The target is a Spirosoma protein annotated as containing the N-terminal catalytic domain of pyrroline-5-carboxylate reductase. Its site combines side chains from strands with several surrounding loops. The binder is a nanobody, and both chains are numbered sequentially, without an antibody numbering scheme. All structures and binding effects here are computed predictions, not laboratory measurements.

Target sequence: MKPTIAIIGSGSTGSAFATRLAQQAYRLLLFDQDSSKAQTLAKNLLQTGHSVDVEATDCKVTACWEADVLILAVSESAKKAVAEQIQQVATCKLVINLATLAGPDQATNTHAGEELQQWLPNSKLVHVWIAPSKNGTLLDTAFITGQHEEAIATVADLLTVSTLTPIVVEDWSA

Starting nanobody: EVQLVESGGGLVQAGGSLRLSCVASGITLNNGPMAWYRQPPGNERDWVATIIAKYTVYADSVKGRFTVSRDNAKNTLYLQMNSLEPEDTATYYCWDYRRLIWGQGTLVTVSS

Computed backbone of the complex, before any changes:
């Protein structure tokens, strides 16, 4: 049975990741706060292949409930709110936080001193850091940080099938 | 409690060099991702450079001139800026990806 992956956020990063995964043996559930973005992305991906399994959903909580793997591809300023909304349905699940090495585009101070794990305390949280590209697309190298060795290995495999080169970074502590 | 404090900014002539420091308190810098940003007068903050573990990535505008490094024993992130140009005039900020916090900034003015 193929894994179900929920992708929360259909902006540039989420779309690029969904596009890479759509050609693999996954069922993709796409959500965006602007439902037209997720719907357009799903429509476009369905047109690229005969066996593509993707759909847009208007309920992030239901998508996260159904999924085996959750991908957070929302802006840094939105991550706390999304994490708190999905916290219960993310329990014991692999959660991939997509971030860029360029960081936020905005000069807003959104969650000073707070870490994402605090809002997803019972999730296997793995951070994936992607270098900026000239075109706003994903580059070839992705850095993985986290504390869950099995989850890190799973994410490294997922990145490899997504045509990214994973580099596992030594964990850090505060 | 958790703070990033930049220092080392100042007035420098074009072609000159400066080294900025970002000292962290309330957290320990390790191999985690940190970045430098800059905000030119009247403009948005622009990404300058990122360091994660031993890897560094630079914006095209600063490649070959700027070097990011860190000293975990001193809990400090550095930005070495060489061959400075007037276009490098900005307030420089450090960023902690894990804590989602900014430093207060240090002003660099490059005169022609």
């Amino acid at each position: 049975m193929k894994p179900t992956i929920a992708i929360i956020g259909s902006g540039s990063t989420g779309s690029a990741f969904a596009t890479r995964l759509a050609q693999q043996a996954y069922r993709l559930l796409l959500f965006d706060q602007d439902s037209s973005k997720a719907q357009t992305l799903a429509k476009n991906l369905l047109q690229t292949g005969h066996s593509v399994d993707v759909e847009a959903t208007d309920c992030k909580v239901t998508a996260c409930w159904e999924a085996d793997v959750l991908i957070l591809a929302v802006s840094e300023s939105a991550k706390k709110a999304v994490a708190e909304q999905i916290q219960q349905v993310a329990t014991c699940k692999l959660v991939i936080n997509l971030a860029t090495l360029a960081g936020p585009d905005q000069a807003t101070n959104t969650h000073a001193g707070e870490e994402l794990q605090q809002w997803l305390p019972n999730s296997k949280l793995v951070h994936v850091w992607i270098a900026p590209s000239k075109n706003g697309t994903l580059l070839d190298t992705a850095f993985i940080t986290g504390q869950h060795e099995e989850a890190i290995a799973t994410v490294a495999d997922l990145l490899t099938v997504s045509t990214l080169t994973p580099i596992v970074v030594e964990d850090w502590s505060a | 409690e958790v703070q990033l404090v930049e220092s080392g900014g100042g007035l420098v002539q074009a072609g000159g060099s400066l080294r900025l420091s970002c000292v962290a308190s309330g957290i320990t810098l390790n191999n985690g991702p940190m970045a430098w940003y800059r905000q030119p007068p009247g403009n948005e903050r622009d990404w300058v450079a990122t360091i994660i573990a031993k890897y560094t990535v630079y914006a095209d505008s600063v490649k070959g001139r700027f070097t990011v490094s860190r000293d975990n024993a001193k809990n400090t992130l550095y930005l070495q800026m060489n061959s400075l140009e007037p276009e490098d005039t900005a307030t420089y900020y450090c960023w902690d990806y894990r804590r989602l916090i900014w430093g207060q900034g240090t002003l660099v003015t490059v005169s022609s």

At the start, the nanobody's CDR1 rests on target Trp129 and Trp172, while CDR2 covers Leu101, Phe143, Ile167 and Val169. CDR3 reaches Leu101, both tryptophans and Glu115, and the framework meets Ala102 and Gly103. Each variant is built on the template, the best design so far, and compared with it. Mutations are always in the nanobody.

## Positions 32 and 97

What does G32A/Y97F do to the starting design? The predicted effect is positive, and the variant becomes the template. In CDR1, Gly32 only grazes target Trp172, whereas alanine's methyl group packs against it. In CDR3, Phe97 gives up tyrosine's contact and backbone hydrogen bond with target Leu101, but stays on Trp129 and adds Gly103. Nanobody Asn31 gains a backbone hydrogen bond with target Asp171, while nanobody Tyr37 loses its bond to Gly103. Better nonpolar packing may outweigh the lost bonds, though neither mutation can be credited alone.

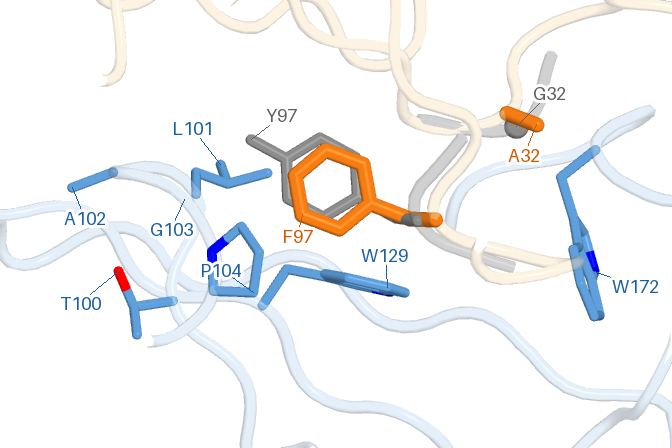
Y97F and G32A near target Leu101, Gly103, Trp129 and Trp172, with old side chains gray, new ones orange and target residues blue. Throughout, dashed lines are the polar contacts of just the one model drawn; a bond that most other predictions lack is treated as absent in the text.

## Positions 52 and 99

How does I52K/R99H fare? It ranks far lower, and the model cannot place it reliably. In the template, CDR2's Ile52 sits among target Leu101, Trp129, Phe143 and Val169, and CDR3's Arg99 forms a salt bridge with target Glu115. Burying lysine's charge in that hydrophobic patch is probably costly, and histidine is unlikely to keep the bridge.

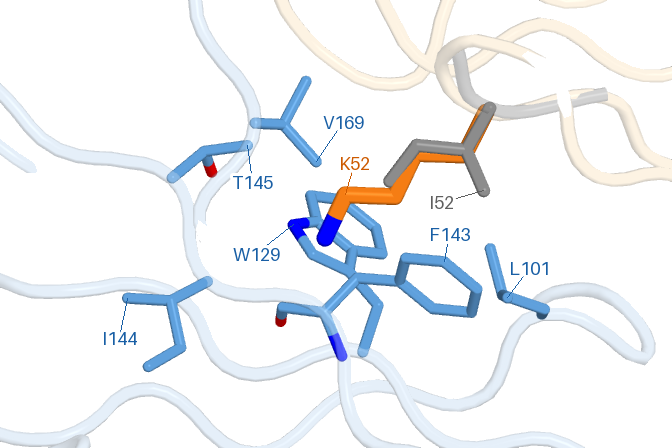
I52K, laid onto the template's pose, near target Leu101, Trp129, Phe143 and Val169.

## Positions 30 and 97

And N30D/F97L? Predicted affinity is about the same, so the template stays. Asn30 in CDR1 touches target Asp171 and Trp172 and hydrogen-bonds to the Ser173 backbone, while aspartate makes no lasting contact. Leu97 keeps target Trp129 but not Gly103. The nanobody shifts, bringing its Val2 onto target Ala112 and Gly113 and its Pro33 from Trp129 to Trp172, which may offset the losses.

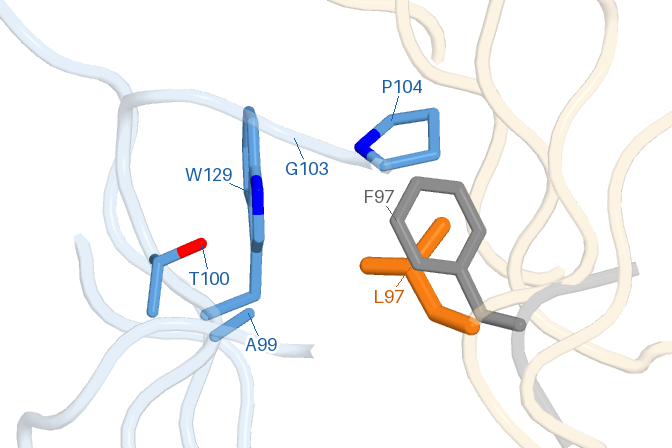
F97L near target Gly103, Pro104 and Trp129.

## Positions 30 and 52

What happens with N30H/I52V? The variant is far less likely to bind, by the model, which finds no dependable pose. Valine is hydrophobic but one carbon smaller than isoleucine, so it may underfill the patch around target Leu101, Trp129 and Phe143. Histidine may also fit poorly where Asn30 bonds to target Ser173. Without a pose, both explanations are tentative.

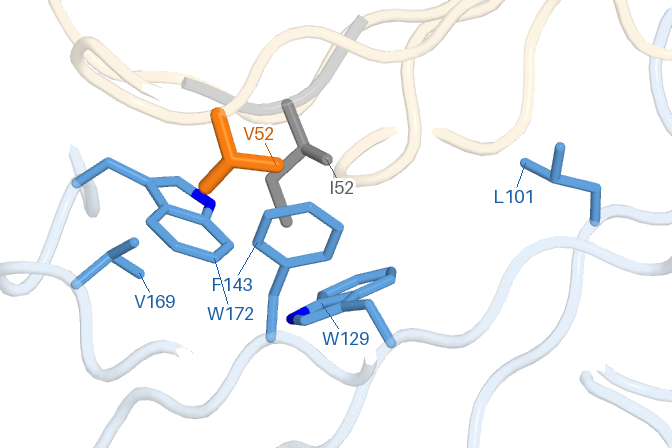
I52V near target Leu101, Trp129, Phe143, Val169 and Trp172.

## Positions 97 and 99

Where does F97D/R99N rank? Lower than the template. Asp97 hydrogen-bonds to target Trp129 in place of phenylalanine's packing. Asn99 merely brushes target Thr110, giving up arginine's salt bridge to Glu115 and its backbone bond to Gly113. The pose moves, and nanobody Asn31 loses its bonds to target Glu170 and Asp171. A hydrogen bond may be poor compensation for putting a charge on this nonpolar surface.

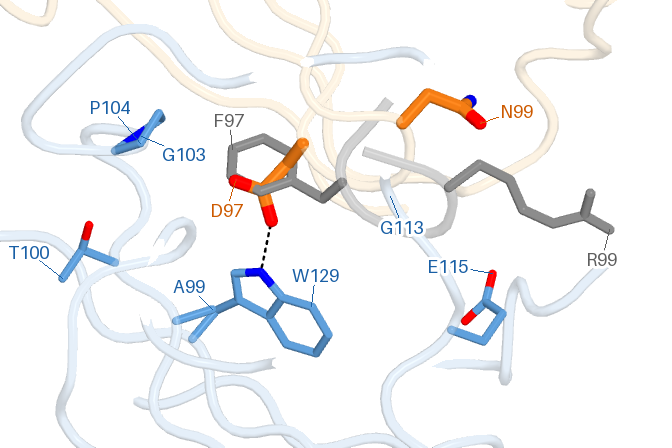
F97D and R99N near target Gly103, Gly113, Glu115 and Trp129.

## Positions 56 and 100

What follows from T56G/L100G? Predicted affinity is higher, and this becomes the template. Position 56 in CDR2 has no consistent target contact before or after. In CDR3, Leu100 only skims target Glu76 and the stretch around Thr110, and glycine retains just a light touch on Thr110.

The nanobody settles differently: its Pro33 and Ile52 gain target Trp172, and its Phe97 makes a backbone hydrogen bond with target His111. Nanobody Asn31 loses its bonds to Glu170 and Asp171, and Ile52 leaves Val169. The flexibility of glycine may permit this new seating, though the two mutations' shares are unknown.

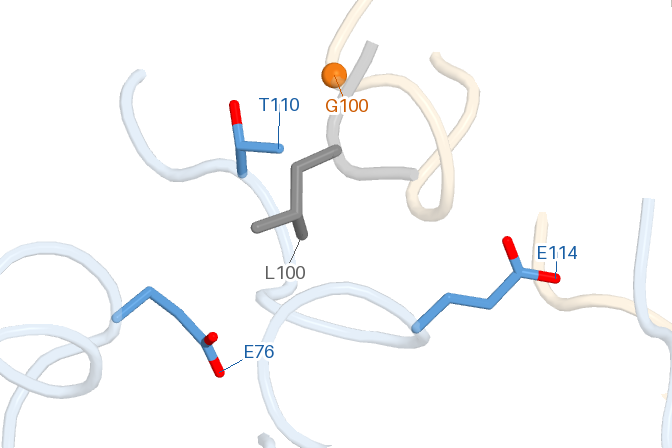
L100G near target Glu76, Thr110 and Glu114.

## Positions 31 and 99

How does N31D/R99H compare? It ranks higher and is carried forward as the template. Position 31 in CDR1 only grazes target Trp172 with either side chain. Arg99 has already lost its salt bridge in the template and just brushes target Thr110, much as His99 brushes Asn109. Nanobody Asp60 gains contact with target Lys134, while nanobody Tyr37 and Trp95 leave Gln106 and Asn109. These contacts do not clearly explain the gain. Since R99H is tolerated here, suspicion in I52K/R99H leans toward the lysine, although the pose has changed.

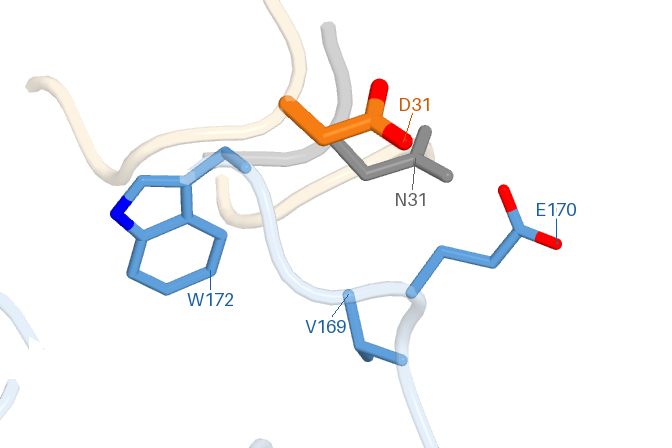
N31D near target Val169, Glu170 and Trp172.

## Positions 55 and 100

What is the effect of Y55T/G100Y? The predicted effect is strongly negative. Tyr55 in CDR2 spans target Phe143 and Ile167, but the shorter threonine reaches only Phe143. Tyr100 adds a hydrogen bond to target Glu76 where glycine made little contact. The pose shifts, and nanobody Ile52 loses target Trp172. Reduced hydrophobic cover at 55, renewed bulk at 100, or both could be responsible.

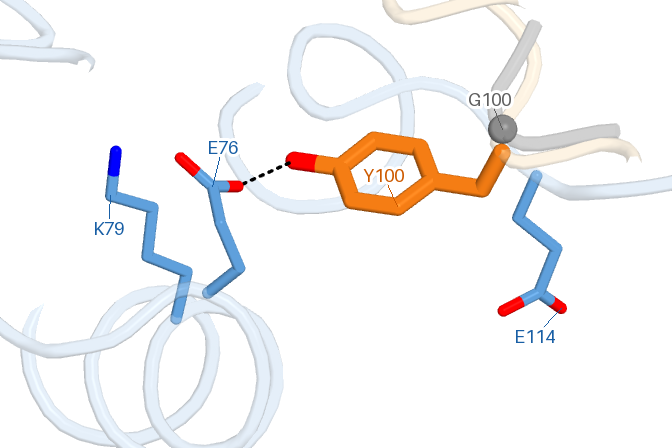
G100Y near target Glu76, Lys79 and Glu114, with the old nanobody laid onto the new pose.

## Positions 32 and 95

What about A32W/W95L? Predicted affinity is much lower. Trp32 lies against target His127 and Thr145 instead of Trp172, where alanine sat. Position 95 in CDR3 only skirts the target loop around Asn109 and Thr110 with either side chain. As the nanobody moves, its Asn30, Pro33 and Ile52 lose their Trp172 interactions too. Tryptophan may be too large for position 32, and removing Trp95 could also disturb the nanobody's own structure.

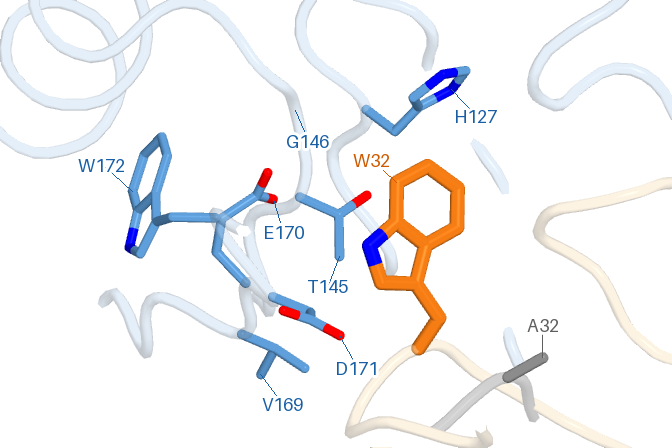
A32W near target His127, Thr145 and Trp172.

## Positions 52 and 95

How does the model judge I52V/W95S? It ranks far lower, with no trustworthy placement on the target. Valine again shortens a side chain that now contacts target Leu101, Trp129, Phe143 and Trp172. Trp95 hardly meets the target, so any cost of serine may come from lost support within the nanobody. The two effects cannot be separated.

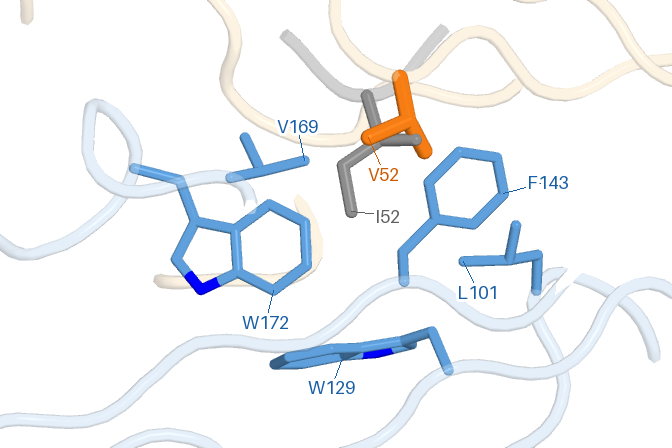
I52V beside target Leu101, Trp129, Phe143 and Trp172.

## Positions 32 and 97 again

What does A32G/F97Y do in the present template? The variant is less likely to bind, by the model. Gly32 lacks the methyl group that rests on target Trp172. Tyr97 regains its hydrogen bond to the target's Leu101 backbone and touches Asn109, but loses phenylalanine's contact with Trp129. This reversal agrees with the first variant and suggests that packing on the tryptophans is worth more than that bond.

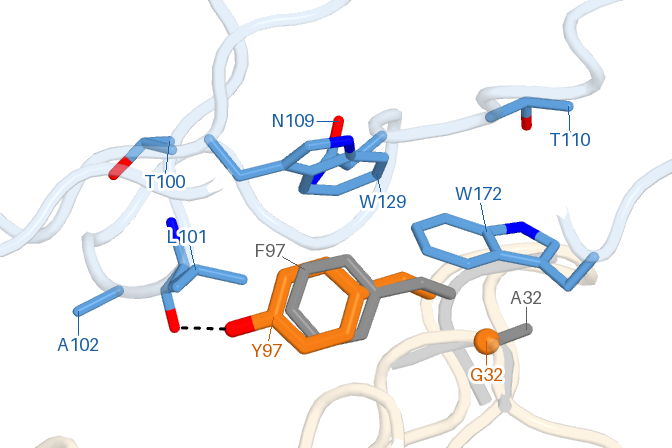
F97Y and A32G near target Leu101, Asn109, Trp129 and Trp172.

## Positions 31 and 57

How does D31V/V57W turn out? It ranks much lower. Val31, like aspartate, stays at the fringe of target Trp172. In CDR2, Trp57 keeps valine's contact with target Phe143 and adds Ala131. However, nanobody Asn30 loses its hydrogen bond to Trp172, Ala53 leaves Val169, and Asp60 leaves Lys134. The large ring may unsettle the fit, though these contacts only partly explain so large a drop.

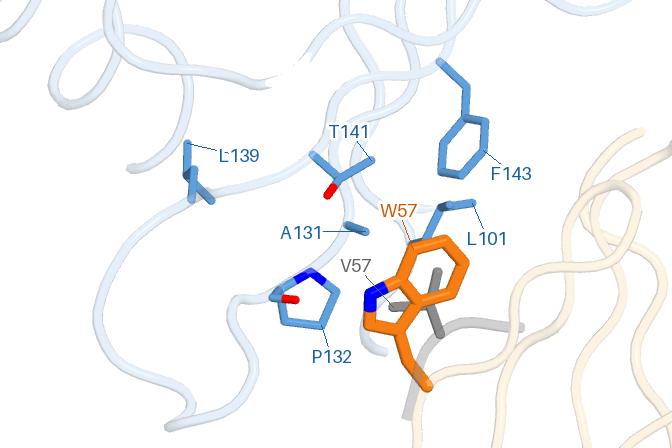
V57W near target Leu101, Ala131, Pro132 and Phe143.

## Positions 52 and 97

What comes of I52P/F97Y? Predicted affinity falls sharply, and no convincing pose emerges. Proline lacks isoleucine's reach into the target's hydrophobic patch and may distort the CDR2 backbone. Tyr97 replaces a phenylalanine lying on target Leu101 and Trp129. Because tyrosine is compatible with a pose in other designs, proline is the likelier main cause.

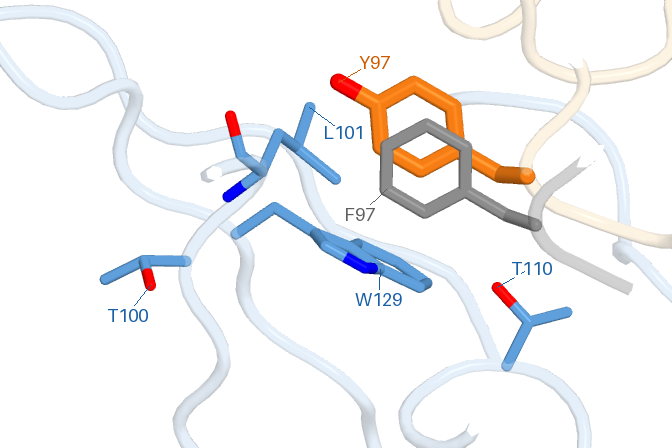
F97Y near target Thr100, Leu101, Thr110 and Trp129.

## Positions 31 and 50

Where does D31G/T50L land? The predicted effect is negative. Position 31 still only grazes target Trp172. Thr50 in CDR2 both touches target Leu101 and hydrogen-bonds to its backbone. Leucine keeps the contact and adds Ala131 and Pro132, but its side chain cannot make the bond. Nanobody Pro33 also leaves target Trp129, and Trp47 leaves Ala102. A small hydroxyl-bearing residue seems to suit this spot, although Gly31 may contribute to the loss.

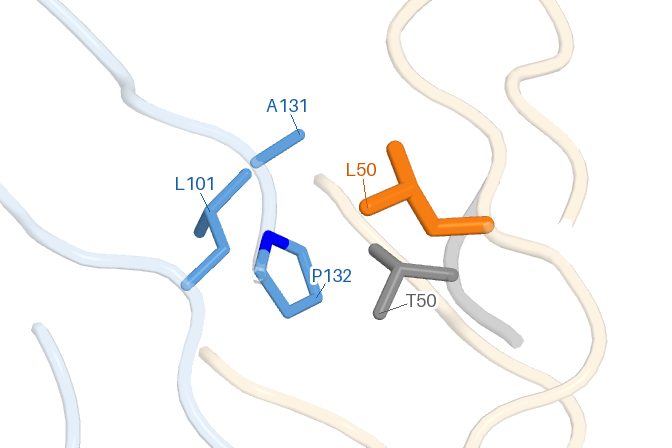
T50L near target Leu101, Ala131 and Pro132.

## Positions 52 and 98

What does I52V/R98H bring? It is far less likely to bind, by the model. Val52 keeps target Leu101, Phe143 and Trp172 and adds Val169, but loses Trp129. In CDR3, His98 retains arginine's contact with target Trp172 and adds hydrogen bonds to His111 and Glu114. Nanobody Asn30 meanwhile loses its bond to Trp172. Every variant containing Val52 ranks far lower, which points to the missing carbon, though valine is never tested alone.

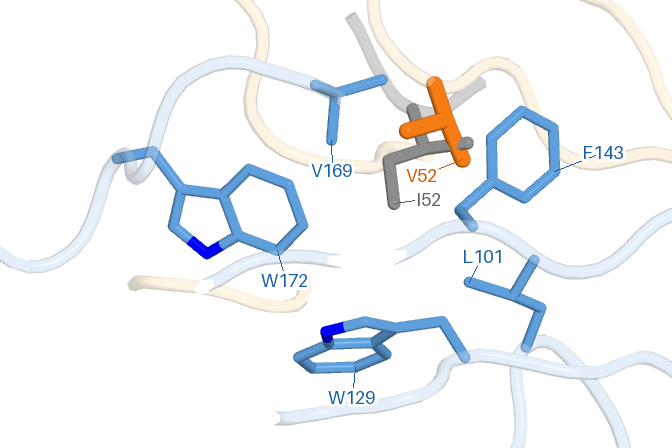
I52V among target Leu101, Trp129, Phe143, Val169 and Trp172.

## What the target wants

The best design overall carries N31D/G32A/T56G/Y97F/R99H/L100G. It ranks far higher than the start, and its predicted interface is confident.

Final nanobody: EVQLVESGGGLVQAGGSLRLSCVASGITLNDAPMAWYRQPPGNERDWVATIIAKYGVYADSVKGRFTVSRDNAKNTLYLQMNSLEPEDTATYYCWDFRHGIWGQGTLVTVSS

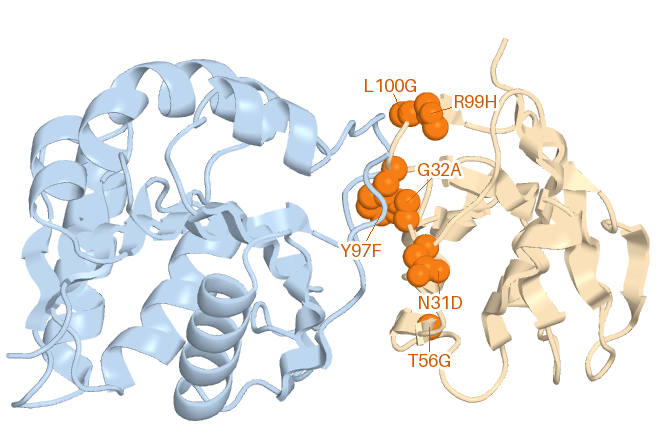
The whole final complex, with the target pale blue, the nanobody pale orange and side chains that differ from the start as orange spheres.

The predictions favor close nonpolar packing on target Leu101, Trp129, Phe143 and Trp172. Nanobody Ile52 touches all of them, and every variant that replaces it ranks far lower. Around it, the model prefers a small alanine at 32 against Trp172, a nonpolar residue such as phenylalanine at 97 against Trp129, and tyrosine at 55 across Phe143 and Ile167. Nanobody Pro33, Val57 and Arg98 complete this surface, while Asn30, Tyr37 and Thr50 hydrogen-bond to the target backbone at Trp172, Gly103 and Leu101.

The predictions also favor glycine at 56 and 100, aspartate at 31, histidine at 99 and keeping Trp95, for reasons that direct contacts leave unclear. They argue against charge at 52 or 97, a smaller residue at 52 or 55, and bulk at 32, 50, 57 or 100. Because the mutations come in pairs, each single preference is an inference, but added contacts at the edge repeatedly fail to make up for a disturbed hydrophobic center.